Side-chain replacements in a minibinder against FliT

The target is the flagellar protein FliT from Eubacteriales. Its site is a largely helical surface, where leucines and isoleucines lie among charged and polar side chains. The 69-residue binder meets it with two helices and a short tail. All structures and binding effects here are predictions, and experiments might show otherwise.

Target sequence: MEELTKAYKEISLELITRLENGELDTIEKLLDNRQEILNQEILNEESNKKRFKDILVKQGILEIDNNINNLLNENIIKVKNEIREHKMSKQANNSYINFNKNKLNIFNEKV

Starting binder: PSERERRREEGREIIREMDEAARQAERDKIRELKAAGLDMDDPRVRRFLRLYMFHVKQVLSMIMLDMLN

Here is the predicted structure of the unmutated complex.
């Protein structure tokens, strides 16, 4: 029991570190290992599952998970912004090529 | 089947159901990201989707641990 809750928390704190440093390539293995701990507890018919969760909650896992969730959401927002900036750069280049023609009529075409 | 085998099979079914729920959440998230104009073939988008699925499964797992006591 204590070994599994300790491992779960340690992986979760490492996830925060990796996410804060932008080291996203290594976090899938960490997430998989963390989920395996949960699956082991779900499958263990002799486990006191509520006590396992209660120990994690007492150790602050809810705040840790909220931080992880926020960092994941920041990642996709960053990706959305990078894609939007690429589209804006492409549109500006096309406008320059057309040399101030009726920009609204010319650039208002759909896909 | 013994009661121990029955409980273990119940756990496997719960894990299978959580995986299915995560895949449904992924389909819904894909629909959302497409509406936002994101390319589903972009490796950064695909990585986010995988991470999102882990998050969904983790949330469901914590709920199930409360219920399965």
């Amino acid at each position: 029991m204590e070994e599994l809750t300790k491992a779960y928390k340690e992986i979760s704190l490492e996830l925060i570190t990796r996410l804060e440093n932008g080291e996203l390539d290594t976090i899938e293995k960490l997430l998989d290992n963390r989920q395996e701990i949960l699956n082991q507890e779900i499958l263990n018919e002799e486990s006191n599952k509520k006590r396992f969760k209660d120990i994690l909650v007492k150790q602050g896992i809810l705040e840790i998970d909220n931080n992880i969730n926020n960092l994941l959401n920041e990642n996709i927002i960053k990706v959305k912004n990078e894609i939007r900036e690429h589209k804006m750069s492409k549109q500006a280049n096309n406008s320059y090529i057309n040399f101030n023609k009726n920009k609204l009529n010319i650039f208002n075409e759909k896909v | 089947p013994s009661e121990r085998e029955r409980r273990r099979e119940e756990g496997r079914e719960i894990i299978r159901e959580m995986d299915e729920a995560a895949r449904q959440a992924e389909r819904d998230k894909i629909r959302e990201l497409k509406a936002a104009g994101l390319d589903m073939d972009d490796p950064r988008v695909r990585r986010f989707l995988r991470l999102y699925m882990f998050h969904v499964k983790q949330v469901l797992s914590m709920i199930m641990l409360d219920m399965l006591n």

Each variant is built on the parent, the best design so far, and succeeds it only if predicted to bind better.

1. We begin with R to S at position 7, where the first helix rests against target E45. The replacement leaves predicted binding as it is. Serine makes no lasting contact, so the arginine's packing appears dispensable.

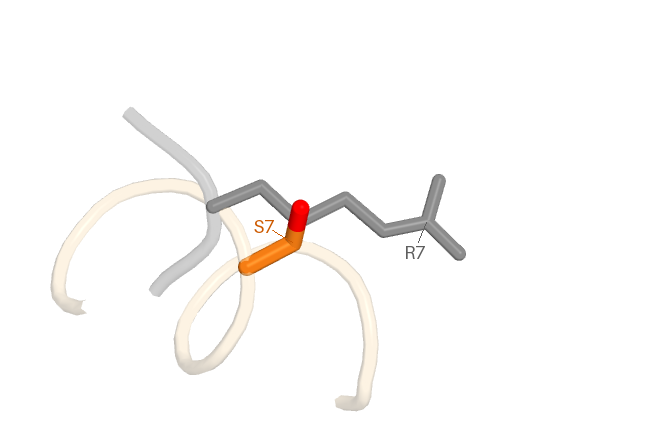
R to S at position 7, with the old side chain gray and the new orange; target residues, blue elsewhere, are too distant to draw. The close-ups each come from a single predicted structure, whose polar contacts are dashed; the discussion ignores those that don't recur across predictions.

2. Binder R4 packs against the same target E45 and forms a salt bridge with it. Introducing R to A at position 4 is predicted to leave binding intact. Alanine still touches E45, and the lost bridge may matter little because binder R8 supplies another.

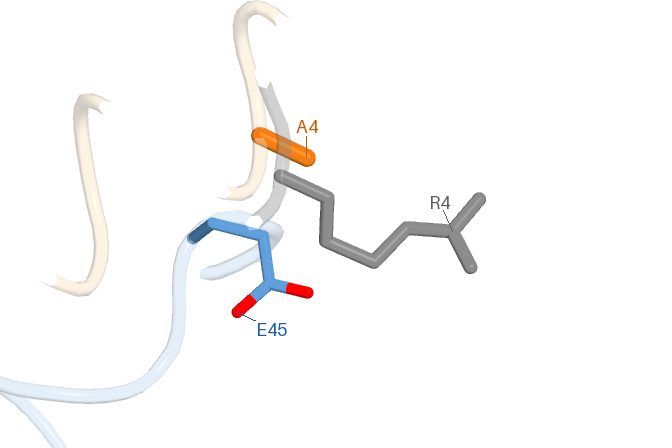
R to A at position 4, beside target E45.

3. I to H at position 14 changes a first-helix residue that only grazes target I42. Predicted binding worsens. Histidine finds no steady partner, and binder M18 loses I42 while M64 and L68 pick it up. A polar ring probably fits poorly beside this hydrophobic patch.

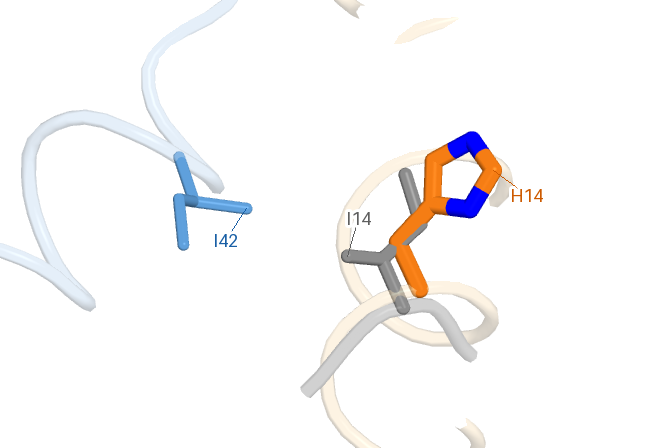
I to H at position 14, beside target I42.

4. G to L at position 37 alters the loop between the binder's helices, where glycine just brushes target K87. The replacement greatly weakens modelled binding. Leucine makes no stable contact, the binder shifts, and its R4 and R7 leave target E45. Glycine may permit a turn that leucine cannot easily adopt.

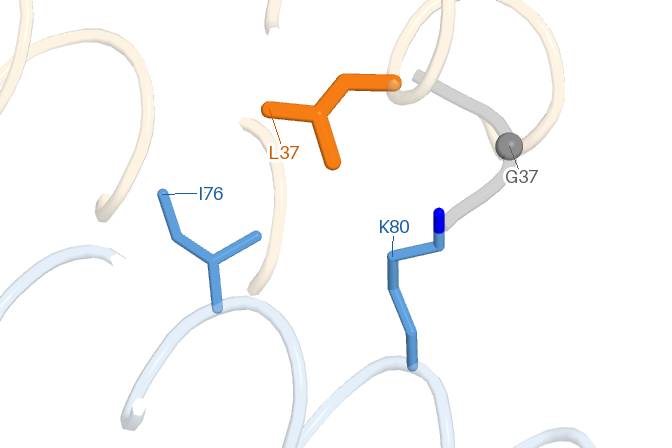
G to L at position 37, with target I76 and K80.

5. This variant combines R to K at position 7, F to S at position 48 and R to Q at position 50. Binder R7 touches target E45; on the second helix, F48 lies against target I76 and R50 pairs with target E28. Introducing all three preserves predicted binding. Serine still meets I76, while lysine and glutamine hardly reach their partners. Binder R47 takes over the salt bridge to E28, which may compensate.

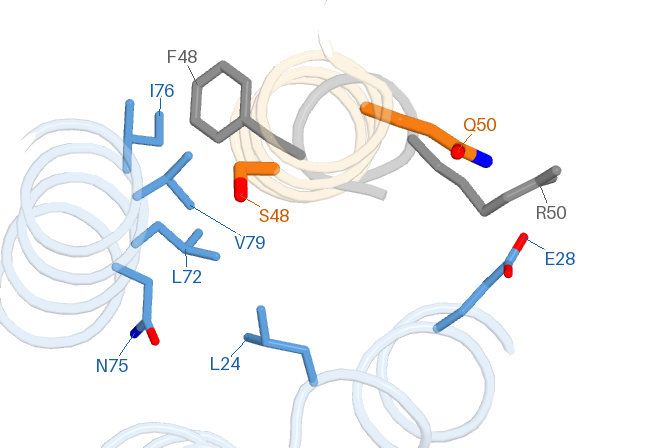
F to S at position 48 and R to Q at position 50, with target E28 and I76 among their neighbours.

6. R to N at position 50 comes with N to D at position 69. The arginine bridges to target E28, and the binder's terminal asparagine touches target K50. Computed binding worsens. Binder N50 hydrogen-bonds to E28, and D69 to the backbone of target K49 and K50. However, binder H55 and Q58 lose hydrogen bonds to target N69, Y8 and D65, so central losses may outweigh peripheral gains.

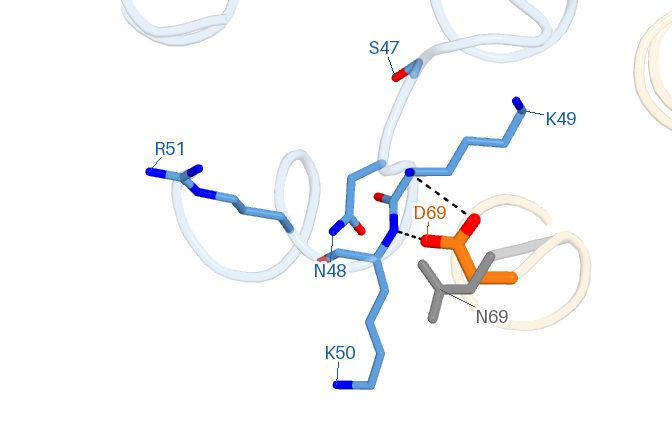
N to D at position 69, beside target S47 through R51.

7. R to K at position 4 keeps the positive charge that pairs with target E45. This leaves predicted binding unchanged. Lysine still touches E45 but bridges to target E46, apparently an even trade between neighbouring acids.

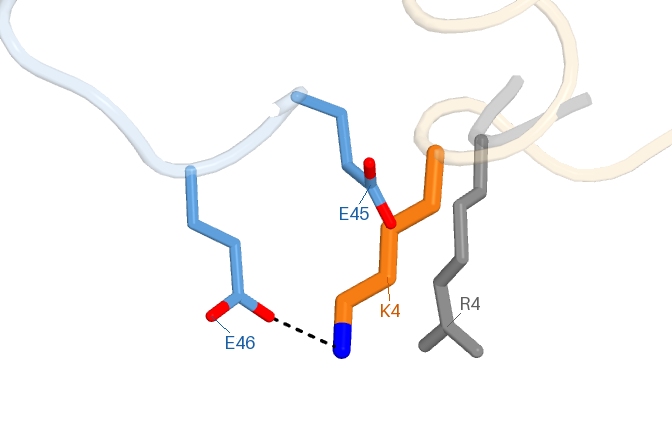
R to K at position 4, with target E45 and E46.

8. Next come F to P at position 48, F to Q at position 54 and L to K at position 68. On the target, the first residue touches I76, the second L31 and D32, and the third K49. Introducing them is expected to leave binding intact. Proline retains I76, glutamine retains L31 and hydrogen-bonds to D32, and lysine has no steady contact. Neither aromatic ring seems essential in this parent.

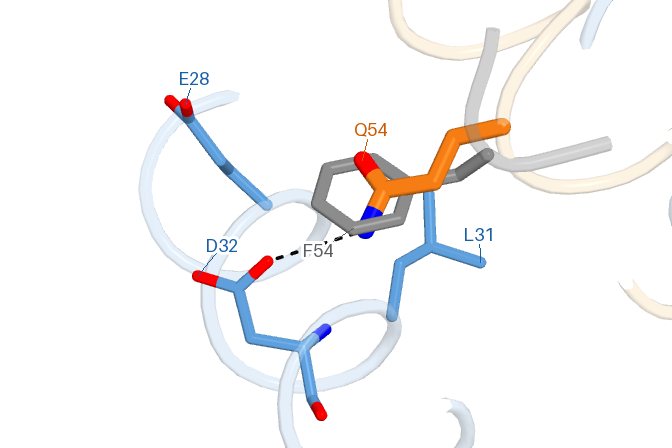
F to Q at position 54, with target E28, L31 and D32.

9. R to L at position 47 is paired with M to I at position 62. The arginine lies against target L24 and bridges to D25, while the methionine touches target L56. Predicted binding improves, and this becomes the parent. Leucine keeps L24 without the salt bridge, and isoleucine reaches target Y8 as well as L56. Better hydrophobic matching is plausible, though neither replacement can take sole credit.

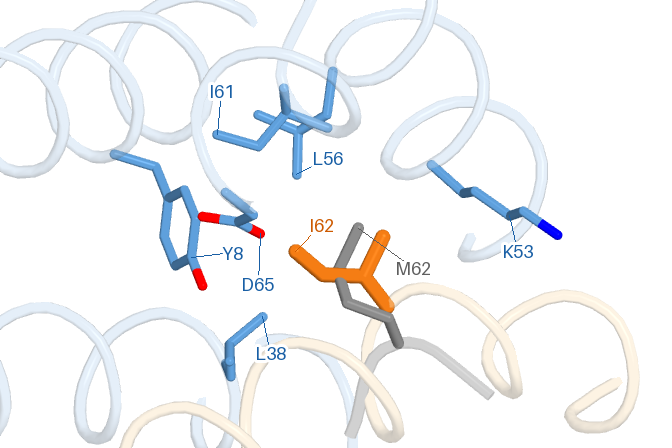
M to I at position 62, among target residues including Y8 and L56.

10. L to A at position 68 shortens a tail residue that now contacts target I42 and K49. The replacement weakens predicted binding. Alanine holds neither partner, suggesting that leucine's nonpolar reach matters. Lysine was tolerated in variant 8, but with other replacements and in a parent whose leucine lacked the I42 contact.

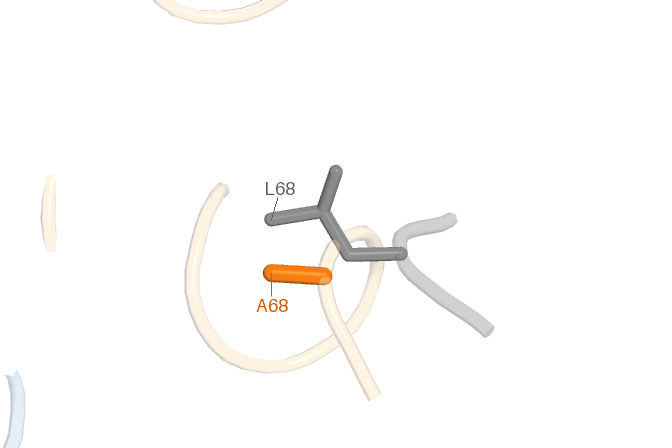
L to A at position 68, with no target residue near enough to draw.

11. Here we have R to S at position 7, K to R at position 57 and I to M at position 62. The old residues touch target E45, Q35, and Y8 with L56, respectively, and binder R7 also hydrogen-bonds to the E45 backbone. Introducing the set sharply lowers predicted binding. Serine and arginine have no steady partners, and methionine keeps L56 but exchanges Y8 for target K53. These losses may add up, although serine alone was harmless in the starting design.

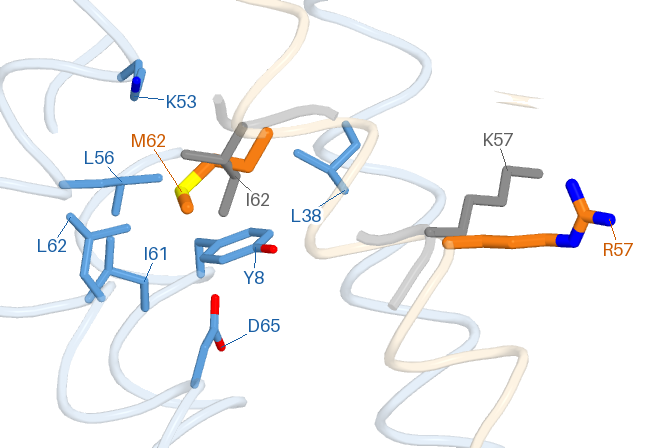
I to M at position 62 and K to R at position 57, with target residues including Y8, K53 and L56.

12. K to R at position 57 now accompanies V to P at position 59; the lysine contacts target Q35 and the valine target D65. Modelled binding worsens greatly. Arginine only skims Q35, proline loses D65, and the binder moves. Proline probably distorts this stretch of the second helix, though the arginine may contribute too.

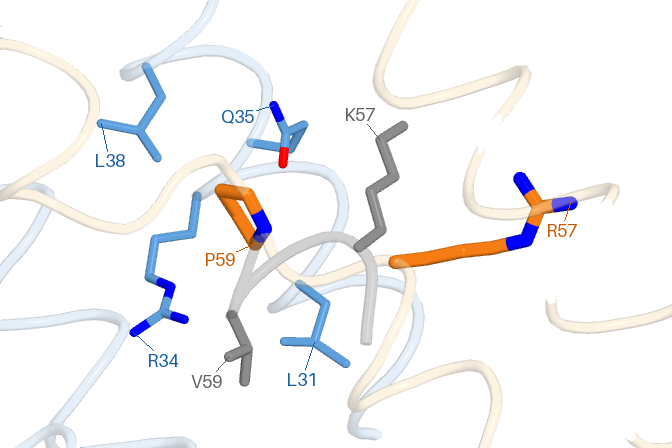
K to R at position 57 and V to P at position 59, with target L31, R34, Q35 and L38.

13. This variant carries Q to A at position 58, V to G at position 59 and D to G at position 66. The glutamine hydrogen-bonds to target R34, Q35 and the L31 backbone, the valine touches target D65, and the aspartate bridges to target K53. Together the replacements leave predicted binding about level. Most of those contacts fade, though alanine's backbone bonds to Q35. Regained packing on target I42 and L72 may compensate, as may removing a negative charge near target D54.

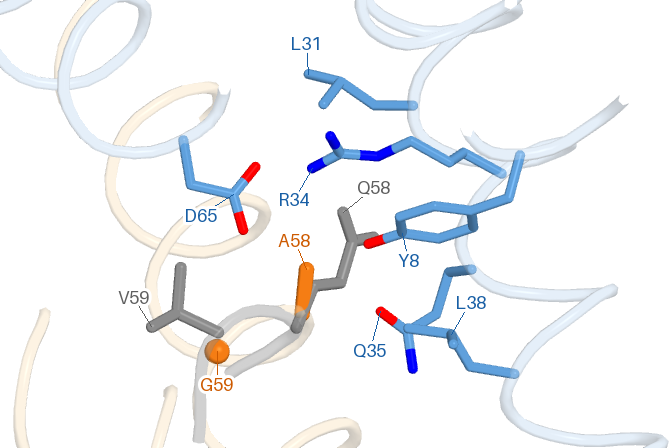
Q to A at position 58 and V to G at position 59, with target residues including R34, Q35 and D65.

14. Binder F54 leans on target L31. Introducing F to A at position 54 raises predicted binding, giving a new parent. Alanine keeps L31 and no contact is gained, so the contacts do not explain the improvement. Perhaps a small, helix-favouring residue simply sits more easily here.

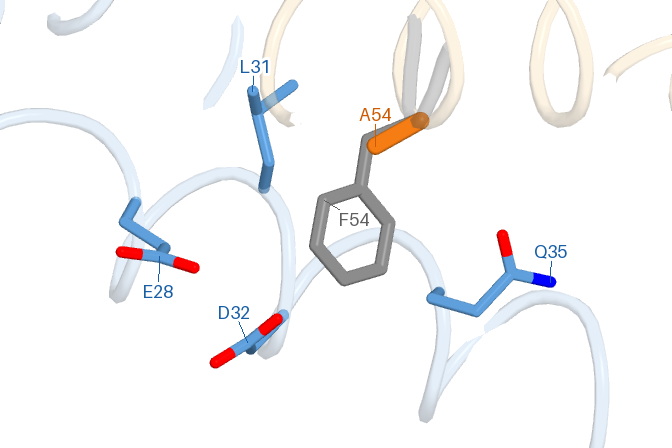
F to A at position 54, with target E28, L31, D32 and Q35.

15. K to R at position 57 joins Q to H at position 58 and L to F at position 65. On the target, the lysine touches Q35, the glutamine bonds to L31, R34 and Q35, and the leucine meets K49, F52 and K53. Predicted binding worsens greatly. Arginine scarcely reaches Q35, histidine bonds to target Y8 and R34, and phenylalanine adds target L38, E41 and I42. Distant contacts with target L43, N73 and I76 are lost, so the combined bulk may disturb the wider fit.

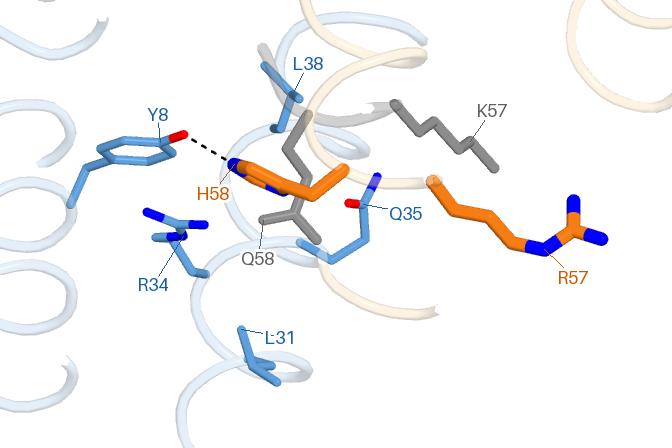
Q to H at position 58 and K to R at position 57, with target residues including Y8, R34 and Q35.

16. The replacements are K to R at position 34, R to F at position 50 and L to M at position 68. The lysine has no steady partner, the arginine bridges to target E28, and the leucine touches target I42 and K49. The combination weakens computed binding. Binder R34 stays unengaged, phenylalanine meets E28 without pairing its charge, and methionine keeps only K49. Losing the bridge or the I42 contact could be responsible.

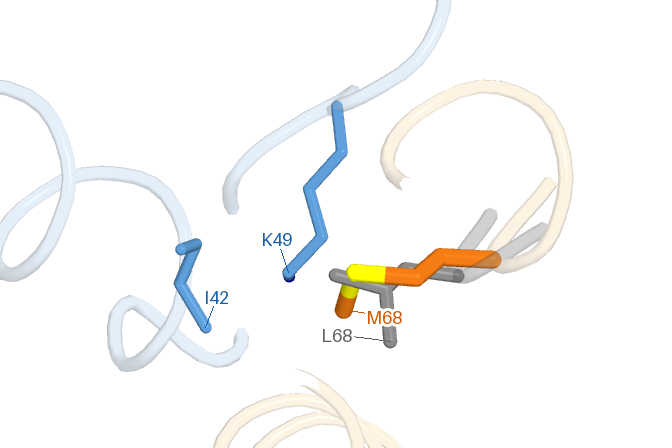
L to M at position 68, with target I42 and K49.

17. R to A at position 4 comes with I to E at position 62 and L to F at position 65. On the target, the arginine engages E45 and E46, the isoleucine Y8 and L56, and the leucine K49, F52 and K53. Introducing the three raises predicted binding, and they are kept. The binder settles into a different pose, with alanine still touching E45. Glutamate hydrogen-bonds to target N69 despite the like charge of nearby D65, and phenylalanine lies among target F52, K53, L56, V57 and I61. That mostly hydrophobic pocket plausibly suits the ring, but the same replacement appears in variant 15, and its own contribution is never isolated.

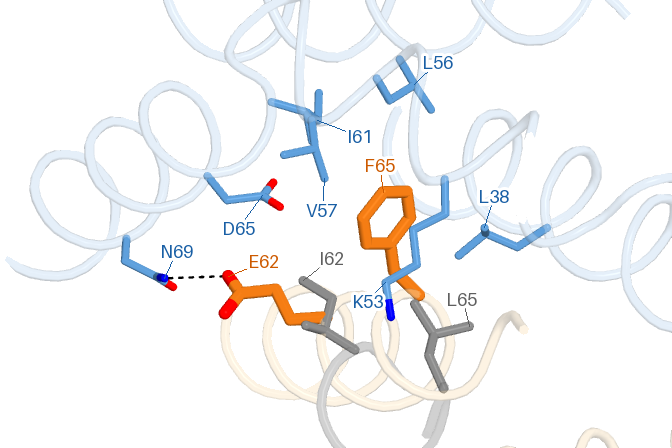
L to F at position 65 and I to E at position 62, with target residues including L56, V57, I61, D65 and N69.

Variant 17 is the best overall, with a confidently modelled interface and predicted binding far better than the start. It carries A4, L47, A54, E62 and F65.

Final binder: PSEAERRREEGREIIREMDEAARQAERDKIRELKAAGLDMDDPRVRLFLRLYMAHVKQVLSEIMFDMLN

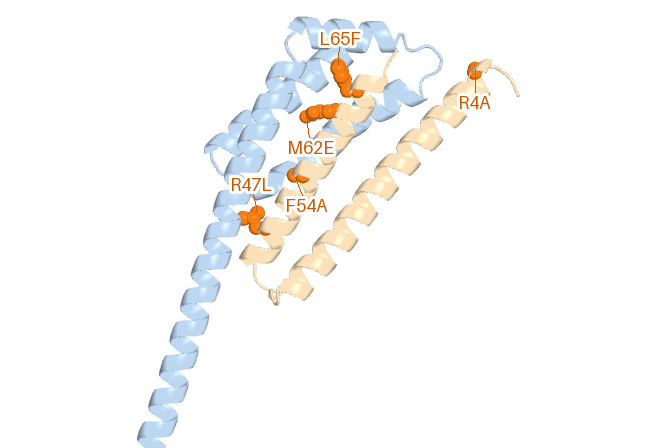
The final complex, with the target pale blue, the binder pale orange and side chains that differ from the start as orange spheres.

The predictions favour a second helix that presents nonpolar side chains to FliT's hydrophobic patches. In the final pose, binder L47, F48 and L51 cover target L24, I76, V79 and I83, binder F65 sits by target F52 and L56, and binder M64 and L68 meet target I42. Single replacements give the clearest guidance: alanine over phenylalanine at binder position 54, with isoleucine kept at 14, glycine at 37 and leucine at 68.

Polar contacts complete the modelled interface. Binder R8, R50 and K57 pair with target acids E45, E28 and D32, binder D66 with target K53, and binder Q58, S61 and E62 hydrogen-bond near the centre. Not every such contact is needed, and binder positions 4 and 7 can each give up their charge. The predictions disfavour a bulky residue in place of the loop glycine, histidine at 14 and a shortened side chain at 68. Arginine at 57, histidine at 58 and proline at 59 also merit caution, since they appear only in combinations predicted to bind far worse, though none is tested alone.